# Mutations in an antibody Fv modelled against a mycobacterial protein

The target is the pyridoxamine 5'-phosphate oxidase N-terminal domain-containing protein of Mycobacterium sp. MS1601.

Target sequence: MIPVDAVELLSGLNCGVLSTAGTGGRVQSSVVWVAHEAGIPVFSTIEGRLKTRNIRSNPNVSLLVHAVDNPYRYLEVRGRVDFSIDDDNALINSLAMRYLGQPVYTADATGAKRLKGVLHPEKVVWKAA

Starting Fv, numbered sequentially along each chain: VH: DVQLQESGPSLVKPSQTLSLTCSVTGDSITSGYWSWIRKFPGNRLEYMGYVSYGFPPYYNPSLKSRISITRDTSKNQYYLDLNSVTTEDTATYYCANSSGSYWGQGTLVTVSA VL: DIVLTQSPATLSVTPGNSVSLSCRASQSVLFDLHWYQQKSHESPRLLIKYALFRLSGIPSRFRGRGRGTRFRLSINSVETEDFGMYFCQQSLARQSTFGGGTKLEIK

Here is the predicted structure of the unmutated complex.
Amino acid sequence: MIPVDAVELLSGLNCGVLSTAGTGGRVQSSVVWVAHEAGIPVFSTIEGRLKTRNIRSNPNVSLLVHAVDNPYRYLEVRGRVDFSIDDDNALINSLAMRYLGQPVYTADATGAKRLKGVLHPEKVVWKAA
Amino acid sequence: DVQLQESGPSLVKPSQTLSLTCSVTGDSITSGYWSWIRKFPGNRLEYMGYVSYGFPPYYNPSLKSRISITRDTSKNQYYLDLNSVTTEDTATYYCANSSGSYWGQGTLVTVSA
Amino acid sequence: DIVLTQSPATLSVTPGNSVSLSCRASQSVLFDLHWYQQKSHESPRLLIKYALFRLSGIPSRFRGRGRGTRFRLSINSVETEDFGMYFCQQSLARQSTFGGGTKLEIK
């Protein structure tokens, strides 16, 4: 599905640009921390954010990740997202360890509900540059 | 194909600086990350740090005040300097690419008076 | 640092039998766990990347599994060339760490 070399972009310090479509087809893009589960892209979000509401009404997204040191080396994954509860904040805490060096993510407002977004790939564009 | 080769002295005296060179063929060191790893007697592996083009190097915090990893892109080489060595720095030193798919053969460095 | 604990420290096996090696992380590393083989006087050889992905040229008898904090490397029908040290490595954190290793030896 996603080539192993491209899966490396879902590790380390590269950020992803997640593009969602709202009612009427209006596009919204945002920066997300990324990871993968067995080569399947995942990202973290909070219930109530625009990207979350867009995905719940239209699950089709594009996720673009390029290497921090080479923007011509990039992965775009198009597909559908579903959500699950981030049990014990395991995903967001692992992302905080990777990107910030913090074992626990502490920046959320009280009561924030963390979700794991799972992007099931339908089209993959890999530029190995 | 990609090859990495360590070179440098096999014996260093305590308090001196350990300096090693990694020569890379088959890939450019301006692409990706390039690491130093060492293996102590008793088979314990320690990640020492990496260098990348265009970004600051990363160093293991336990070595931060003593370690420097640098590069020379014209020679396609990168380097390890470890200051103020003691006998506890005796190890086999490896260079490796970021994916871990390619390692040098390793060079044993003994720190002894 | 994220501590990786490998067990057992030594595994004695008769060729033809199967074994399973364990690596446990002190906190979740997601799938950022890799397996290496190192024979005497050789460099580490990457076997399994990202917990599950066997590298090209690695025999199919090697299989990785696990996620989060618990990982295993299985070797079905061990061959004499498989004896040596096995290490796990996590790359979730910028400070990558290795397990203490499992020695696979002939029984």
């Amino acid at each position: 599905m996603i080539p192993v070399d491209a899966v490396e972009l879902l590790s380390g310090l590269n950020c992803g640009v997640l593009s969602t479509a709202g009612t009427g087809g209006r596009v919204q893009s945002s920066v997300v921390w990324v990871a993968h589960e067995a080569g399947i892209p995942v990202f973290s979000t909070i219930e109530g954010r625009l990207k979350t509401r867009n995905i719940r009404s239209n699950p089709n997204v594009s996720l673009l990740v390029h290497a921090v040191d080479n923007p011509y080396r990039y992965l775009e994954v198009r597909g559908r997202v579903d959500f699950s509860i981030d049990d014990d904040n395991a995903l967001i805490n692992s992302l905080a360890m990777r990107y910030l060096g913090q074992p626990v993510y502490t920046a959320d407002a009280t009561g924030a509900k963390r979700l794991k977004g799972v992007l099931h790939p339908e089209k993959v564009v890999w530029k190995a540059a | 194909d990609v090859q990495l080769q360590e070179s440098g002295p096999s014996l260093v005296k305590p308090s001196q600086t350990l300096s090693l060179t990694c020569s890379v063929t088959g890939d450019s060191i301006t692409s990706g990350y390039w690491s130093w790893i060492r293996k102590f007697p008793g088979n314990r592996l320690e990640y020492m740090g990496y260098v990348s083009y265009g970004f600051p190097p990363y160093y293991n915090p336990s070595l931060k005040s003593r370690i420097s990893i640098t590069r020379d892109t014209s020679k396609n080489q990168y380097y390890l300097d470890l200051n103020s060595v003691t006998t506890e720095d005796t190890a086999t030193y490896y260079c490796a690419n970021s994916s871990g798919s390619y390692w040098g053969q390793g060079t044993l460095v003994t720190v002894s008076a | 640092d994220i501590v990786l604990t490998q067990s057992p420290a030594t595994l004695s096996v008769t060729p033809g039998n199967s074994v399973s090696l364990s690596c446990r992380a002190s906190q979740s590393v997601l799938f950022d766990l890799h397996w290496y083989q190192q024979k005497s006087h050789e460099s580490p050889r990457l076997l399994i990347k990202y917990a599950l992905f066997r590298l090209s040229g690695i025999p199919s008898r090697f299989r990785g599994r696990g996620r989060g904090t618990r990982f295993r490397l299985s070797i079905n029908s061990v061959e004499t060339e498989d004896f040596g040290m096995y290490f796990c490595q996590q790359s979730l954190a910028r400070q990558s760490t290795f397990g203490g290793g499992t020695k696979l030896e002939i029984k």

Every structure and outcome here is a computed prediction, not a laboratory measurement.

## Heavy-chain S52F

The predicted binding call for S52F is a gain. The starting Fv has no reliable placement on the target, whereas the mutant settles with Phe52, in CDR-H2, against target Val68 and Asp69. The ring probably offers this loop a nonpolar surface that serine lacks. This mutant becomes the parent, the design on which further mutations are made.

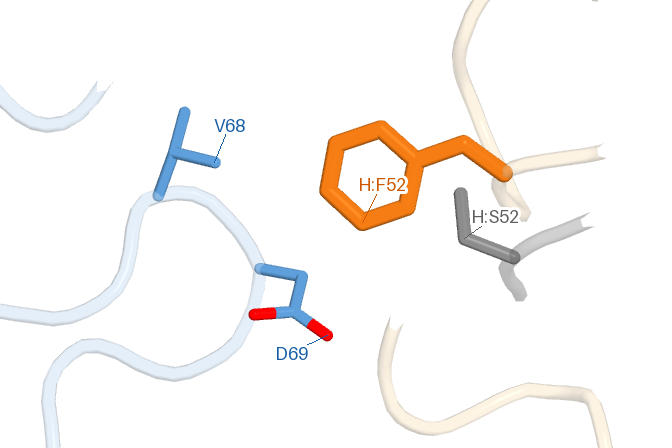
Heavy-chain S52F beside target Val68 and Asp69, with the old side chain gray, the new one orange and target residues blue. Throughout, dashed lines are the polar contacts of just the one model drawn; only those that persist from model to model count as bonds in the text.

## Heavy-chain S99P + light-chain F31L + L92P

This combination pushes predicted binding sharply downward. In the parent, light-chain Phe31 lies against target His36, Glu37 and Ala38, light-chain Leu92 meets target Ser94, Met97 and Arg98, and heavy-chain Ser99 grazes target Glu8. The mutant cannot be placed reliably. The prolines may distort both CDR3 loops, but no mutation is isolated. The parent stays.

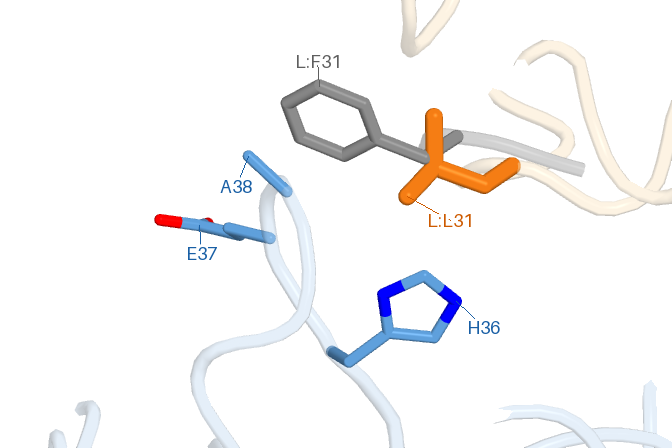
Light-chain F31L with target His36, Glu37 and Ala38.

## Heavy-chain T30S + P57T + light-chain Q95N

With these mutations in place, the binder is predicted to roughly match the parent. Heavy-chain position 30 loses a marginal contact with target Asp69, and the other sites make no persistent contact before or after, which may explain the indifference. The mutations are not kept.

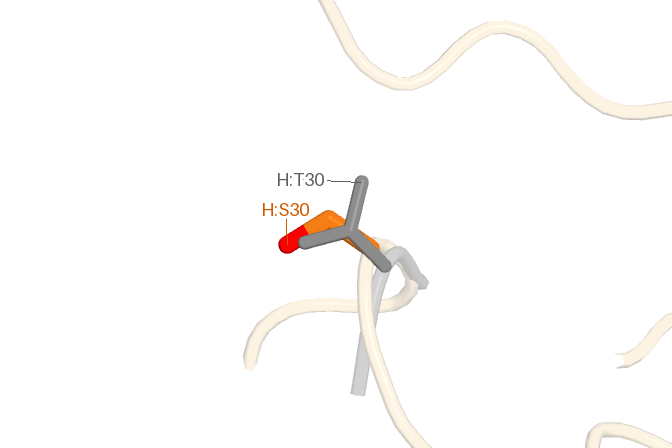
Heavy-chain T30S, with no target residue near enough to draw.

## Light-chain F31T

The computed binding call for F31T is a large gain. Where Phe31 in CDR-L1 only rests against the target, Thr31 hydrogen-bonds to the backbone of target His36 and Ala38 while still touching Glu37 and Ala38. Light-chain Asp32 gains a hydrogen bond to target His36, although light-chain Leu92 loses its packing against target Arg98. A small hydroxyl side chain seems to suit the accessible backbone at this strand's end. This mutant becomes the parent.

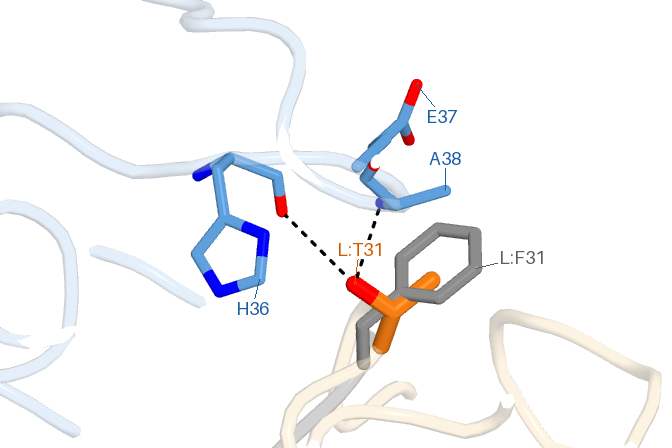
Light-chain F31T with target His36, Glu37 and Ala38.

## Light-chain Q27M + S28T + D32W

Together, these mutations push modelled binding downward. Trp32 spreads over target Leu10, Ser11, Ala35, His36 and Arg98 and hydrogen-bonds to His36, but gives up the aspartate's salt bridge to Arg98 and hydrogen bond to Ser11. Position 27 shifts from target Pro103 to Met97, and position 28 trades its backbone hydrogen bond to target Ser94 for contact with Ala90. The added packing apparently fails to repay the lost polar bonds. The parent stays.

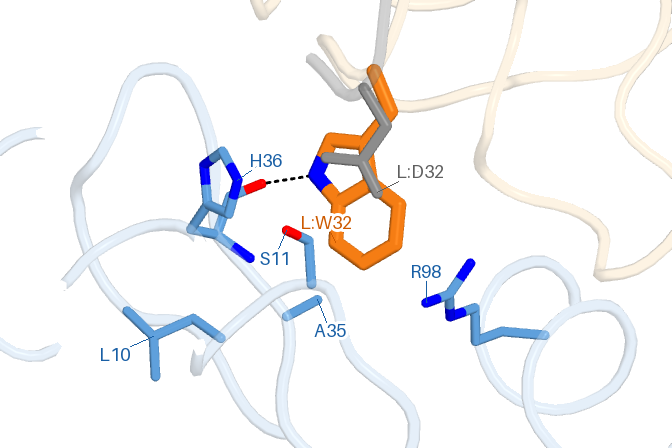
Light-chain D32W with target Leu10, Ser11, Ala35, His36 and Arg98.

## Light-chain S28R

With S28R in place, the binder is predicted to underperform the parent. Arg28, in CDR-L1, touches target Ala90 and lacks the serine's backbone hydrogen bond to target Ser94. Light-chain Ile2 also leaves target Met97, and light-chain Asp32 loses its bond to target His36, suggesting that the long side chain shifts the loop. The mutation is dropped.

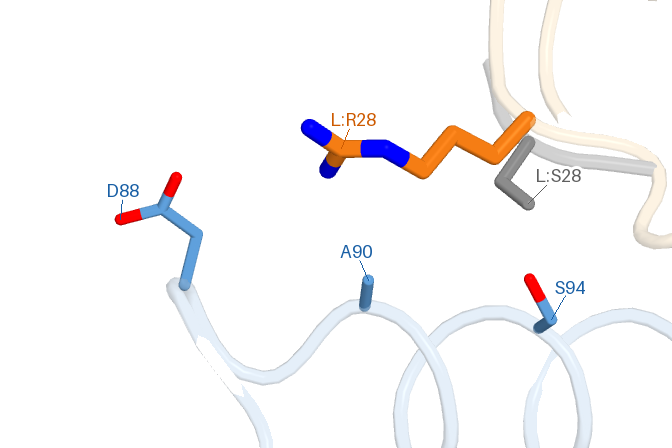
Light-chain S28R with target Asp88, Ala90 and Ser94.

## Light-chain Y50T

The predicted binding call for Y50T is a large loss. Tyr50, in CDR-L2, covers target Val7, Glu8, Ser11 and His36, and without it no dependable complex emerges. Threonine is probably too short to span this patch. The parent keeps Tyr50.

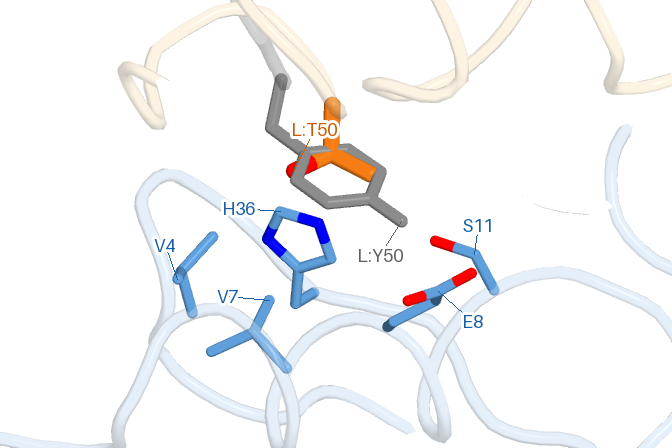
Light-chain Y50T with target Val4, Val7, Glu8, Ser11 and His36.

## Light-chain T31D

T31D pushes expected binding downward. Asp31 keeps the hydrogen bond to the backbone of target Ala38, but neither it nor light-chain Asp32 now bonds to target His36. Light-chain Ile2 loses target Met97, while light-chain Arg67 and Leu92 gain packing against target Glu37 and Arg98, respectively. Aspartate lacks threonine's hydroxyl donor, and its charge may sit poorly near target Glu37. The parent keeps Thr31.

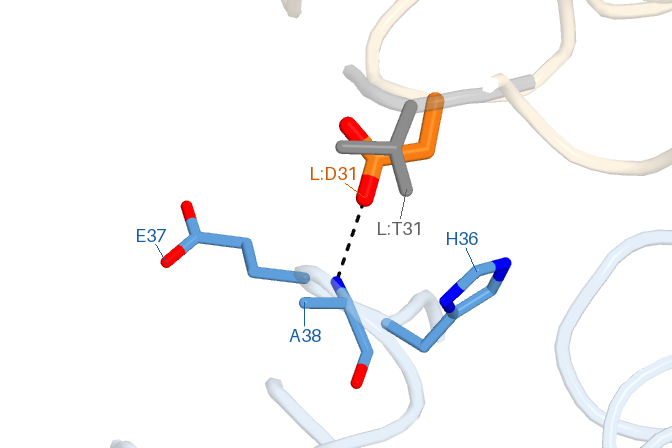
Light-chain T31D with target His36, Glu37 and Ala38.

## Heavy-chain S99P + light-chain S28Y + L92F

With this set in place, the binder is predicted to fall far below the parent. Light-chain Tyr28 keeps the backbone bond to target Ser94 and adds a hydrogen bond to Glu37, light-chain Phe92 reaches target Leu95 and Arg98, and light-chain Lys49 gains a salt bridge to target Glu8. Heavy-chain position 99 still only brushes that glutamate. However, light-chain positions 2, 92 and 93 all lose target Met97. Uncovering this methionine may outweigh the additions, though no single mutation can be blamed. The parent stays.

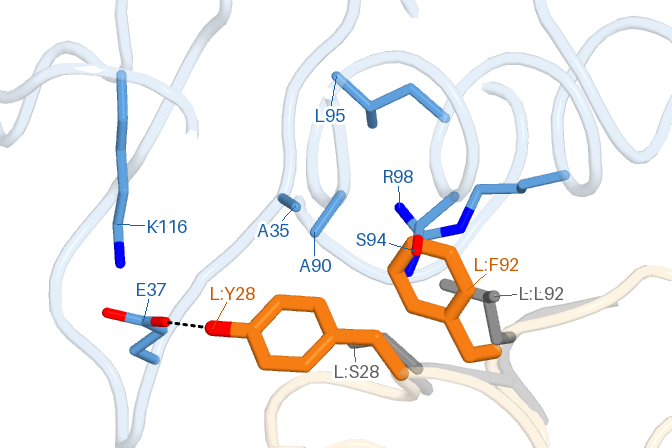
Light-chain L92F and S28Y with target residues including Glu37, Ala90, Ser94, Leu95 and Arg98.

## Light-chain D32R

The modelled binding call for D32R is a large loss. Asp32, in CDR-L1, hydrogen-bonds to target Ser11 and His36 and pairs with target Arg98, whereas the mutant finds no convincing placement. A bulky positive side chain facing that arginine likely turns attraction into repulsion. The mutation is dropped.

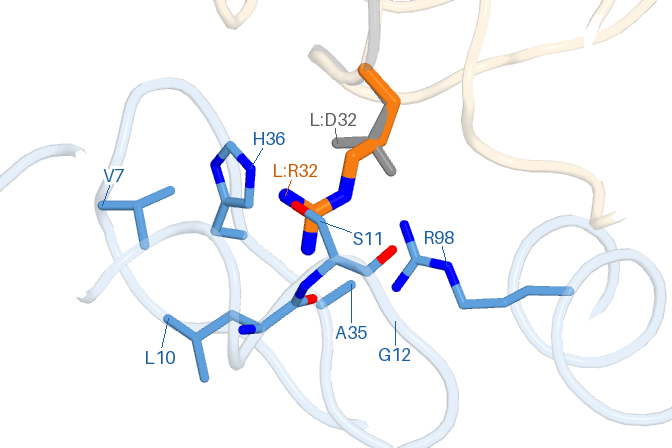
Light-chain D32R laid onto the parent's pose, with target residues including Ser11, His36 and Arg98.

## Light-chain L30R + F53W + R94I

These mutations push predicted binding steeply downward. In the parent, Leu30 meets target Leu91 and Ser94, Phe53 covers target Val4, Ala38 and Gly39, and the binder's Arg94 leans on target Leu13. The mutant's position is uncertain. Charge at position 30 or bulk at 53 could spoil largely nonpolar contacts, but all three light-chain CDRs change at once. The parent stays.

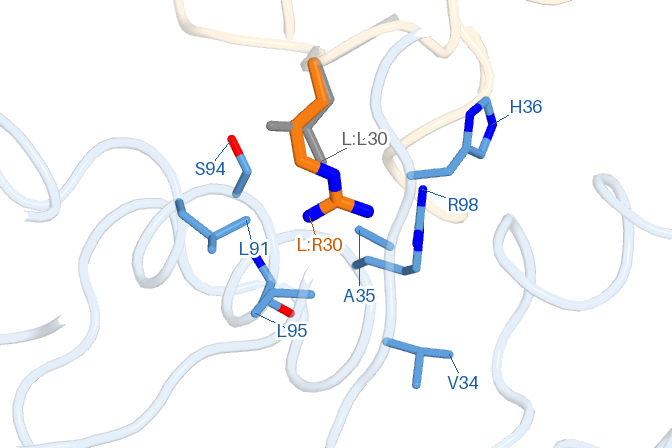
Light-chain L30R laid onto the parent's pose, with target residues including Leu91, Ser94 and Arg98.

## Light-chain L92V

With L92V in place, the binder is expected to underperform the parent. Val92, in CDR-L3, retains the contact with target Ser94 and the backbone hydrogen bond to target Arg98, but no longer touches target Met97. Leucine's extra reach toward the methionine therefore seems useful, and the parent keeps it.

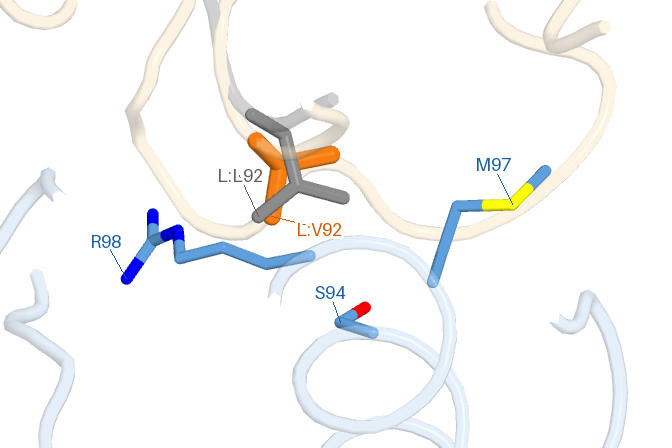
Light-chain L92V with target Ser94, Met97 and Arg98.

## Light-chain S28Y + D32A + L52G

The computed binding call for this combination is a large loss. No reliable complex forms in the prediction. Ala32 lacks the carboxylate that engages target Ser11, His36 and Arg98, Gly52 lacks the side chain that meets target Ala38, and Tyr28 adds bulk near target Ser94. Losing the acid is a plausible cause but is not isolated. The parent stays.

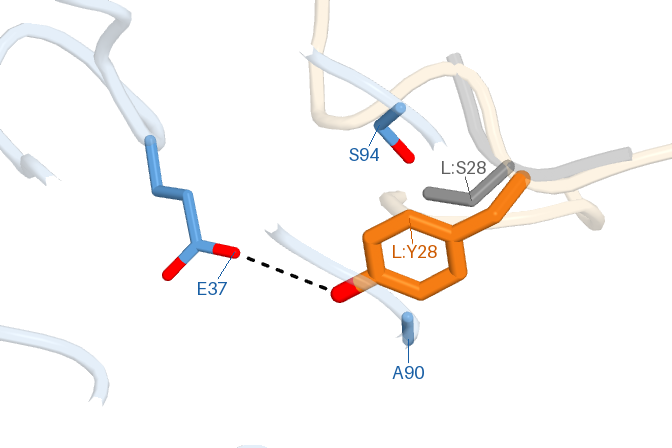
Light-chain S28Y with target Glu37, Ala90 and Ser94.

## Heavy-chain Y53H + S101E + light-chain D32E

This set pushes predicted binding upward. Light-chain Glu32 preserves the hydrogen bonds to target Ser11 and His36 and the salt bridge to Arg98, and now also nestles against Ser11. Light-chain Thr31 loses its bond to the backbone of target His36, and light-chain Tyr50 loses target Glu8. Neither heavy-chain site contacts the target consistently, before or after, so the longer acid is the likeliest contributor, although it is not tested alone. This mutant becomes the parent, with all three mutations.

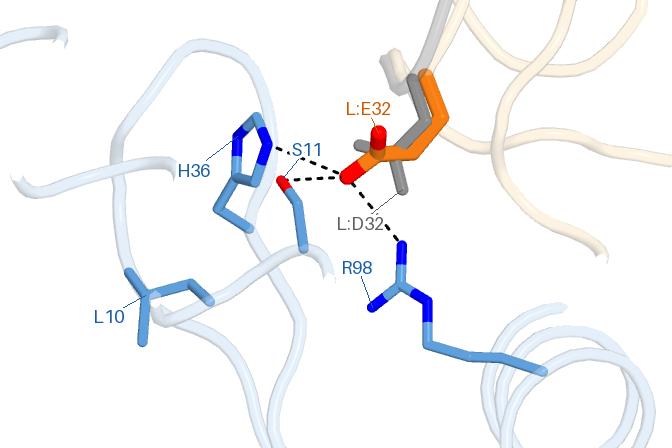
Light-chain D32E with target Leu10, Ser11, His36 and Arg98.

## Light-chain S91P

With S91P in place, the binder is predicted to trail the parent by a wide margin. Ser91 only skims target Ser11 and Arg98, and Pro91 makes no lasting contact, but its neighbours change. Light-chain Leu92 loses target Ser94 and exchanges its backbone hydrogen bond to target Arg98 for simple packing, while light-chain Gln95 replaces Ala93 against target Met97. Proline probably reshapes CDR-L3. The mutation is dropped.

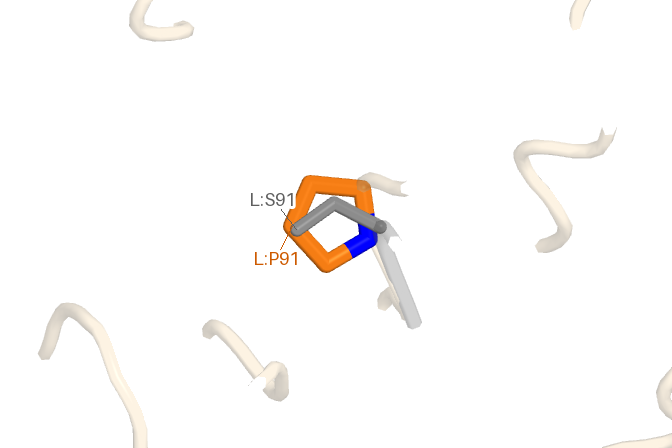
Light-chain S91P, with no target residue near enough to draw.

## Heavy-chain P56I + Y58F + light-chain S91P

The predicted binding call for this mutant is a loss. None of the new side chains holds a target contact. Light-chain Ser28 and Tyr50 lose hydrogen bonds to target Ser94 and Ser11, respectively, and light-chain Leu92 leaves target Ser94, although light-chain Arg94 gains a bond to the backbone of target Tyr99. Pro91 is the likely cause, given its effect alone. The parent stays.

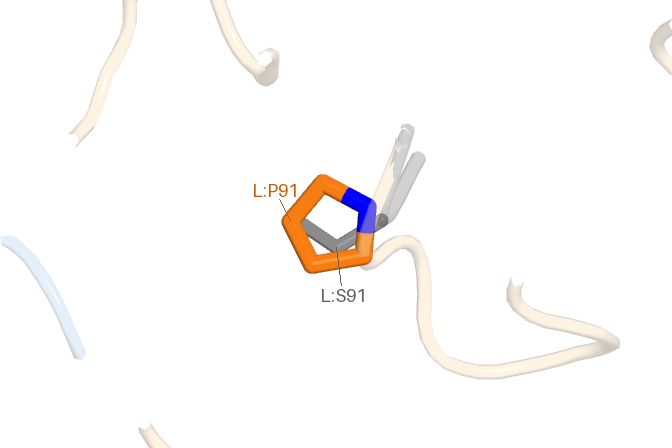
Light-chain S91P in the combined mutant, with no target residue within drawing range.

## Final design

The best design carries heavy-chain S52F + Y53H + S101E and light-chain F31T + D32E. It is predicted to bind far better than the starting Fv, with moderate confidence in the modelled interface.

Final sequence: VH: DVQLQESGPSLVKPSQTLSLTCSVTGDSITSGYWSWIRKFPGNRLEYMGYVFHGFPPYYNPSLKSRISITRDTSKNQYYLDLNSVTTEDTATYYCANSSGEYWGQGTLVTVSA VL: DIVLTQSPATLSVTPGNSVSLSCRASQSVLTELHWYQQKSHESPRLLIKYALFRLSGIPSRFRGRGRGTRFRLSINSVETEDFGMYFCQQSLARQSTFGGGTKLEIK

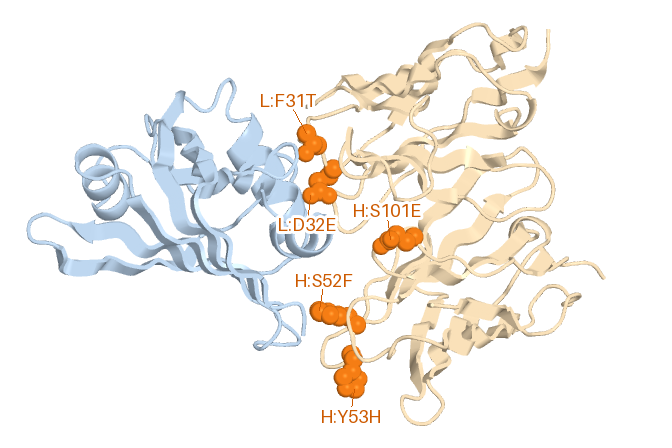
The final complex, with the target pale blue, the binder pale orange and side chains that differ from the start as orange spheres.

## What the predictions favor

The predictions favor an interface carried mainly by the light chain. At its centre is an acid at light-chain position 32, glutamate in the best design, facing target Ser11, His36 and Arg98. At light-chain position 31, threonine bonds to the target backbone and fares better than phenylalanine or aspartate. Light-chain position 50 favors a large aromatic over target Val7, Ser11 and His36, and light-chain position 92 favors leucine, which reaches target Met97. The heavy chain contributes Phe52 and Phe55 against target Val68 and Asp69. Light-chain Leu30, Leu52 and Phe53 add nonpolar contacts, though none is varied alone.

In the light chain, the predictions disfavor reversing the charge at position 32, shortening 50 or 92, and placing proline at 91. Every mutant that removes the acid at 32 or enlarges Ser28 also fares worse, mostly in combination with other mutations. New contacts appear to be a poor trade when they cost the salt bridge to target Arg98 or the packing around target Met97.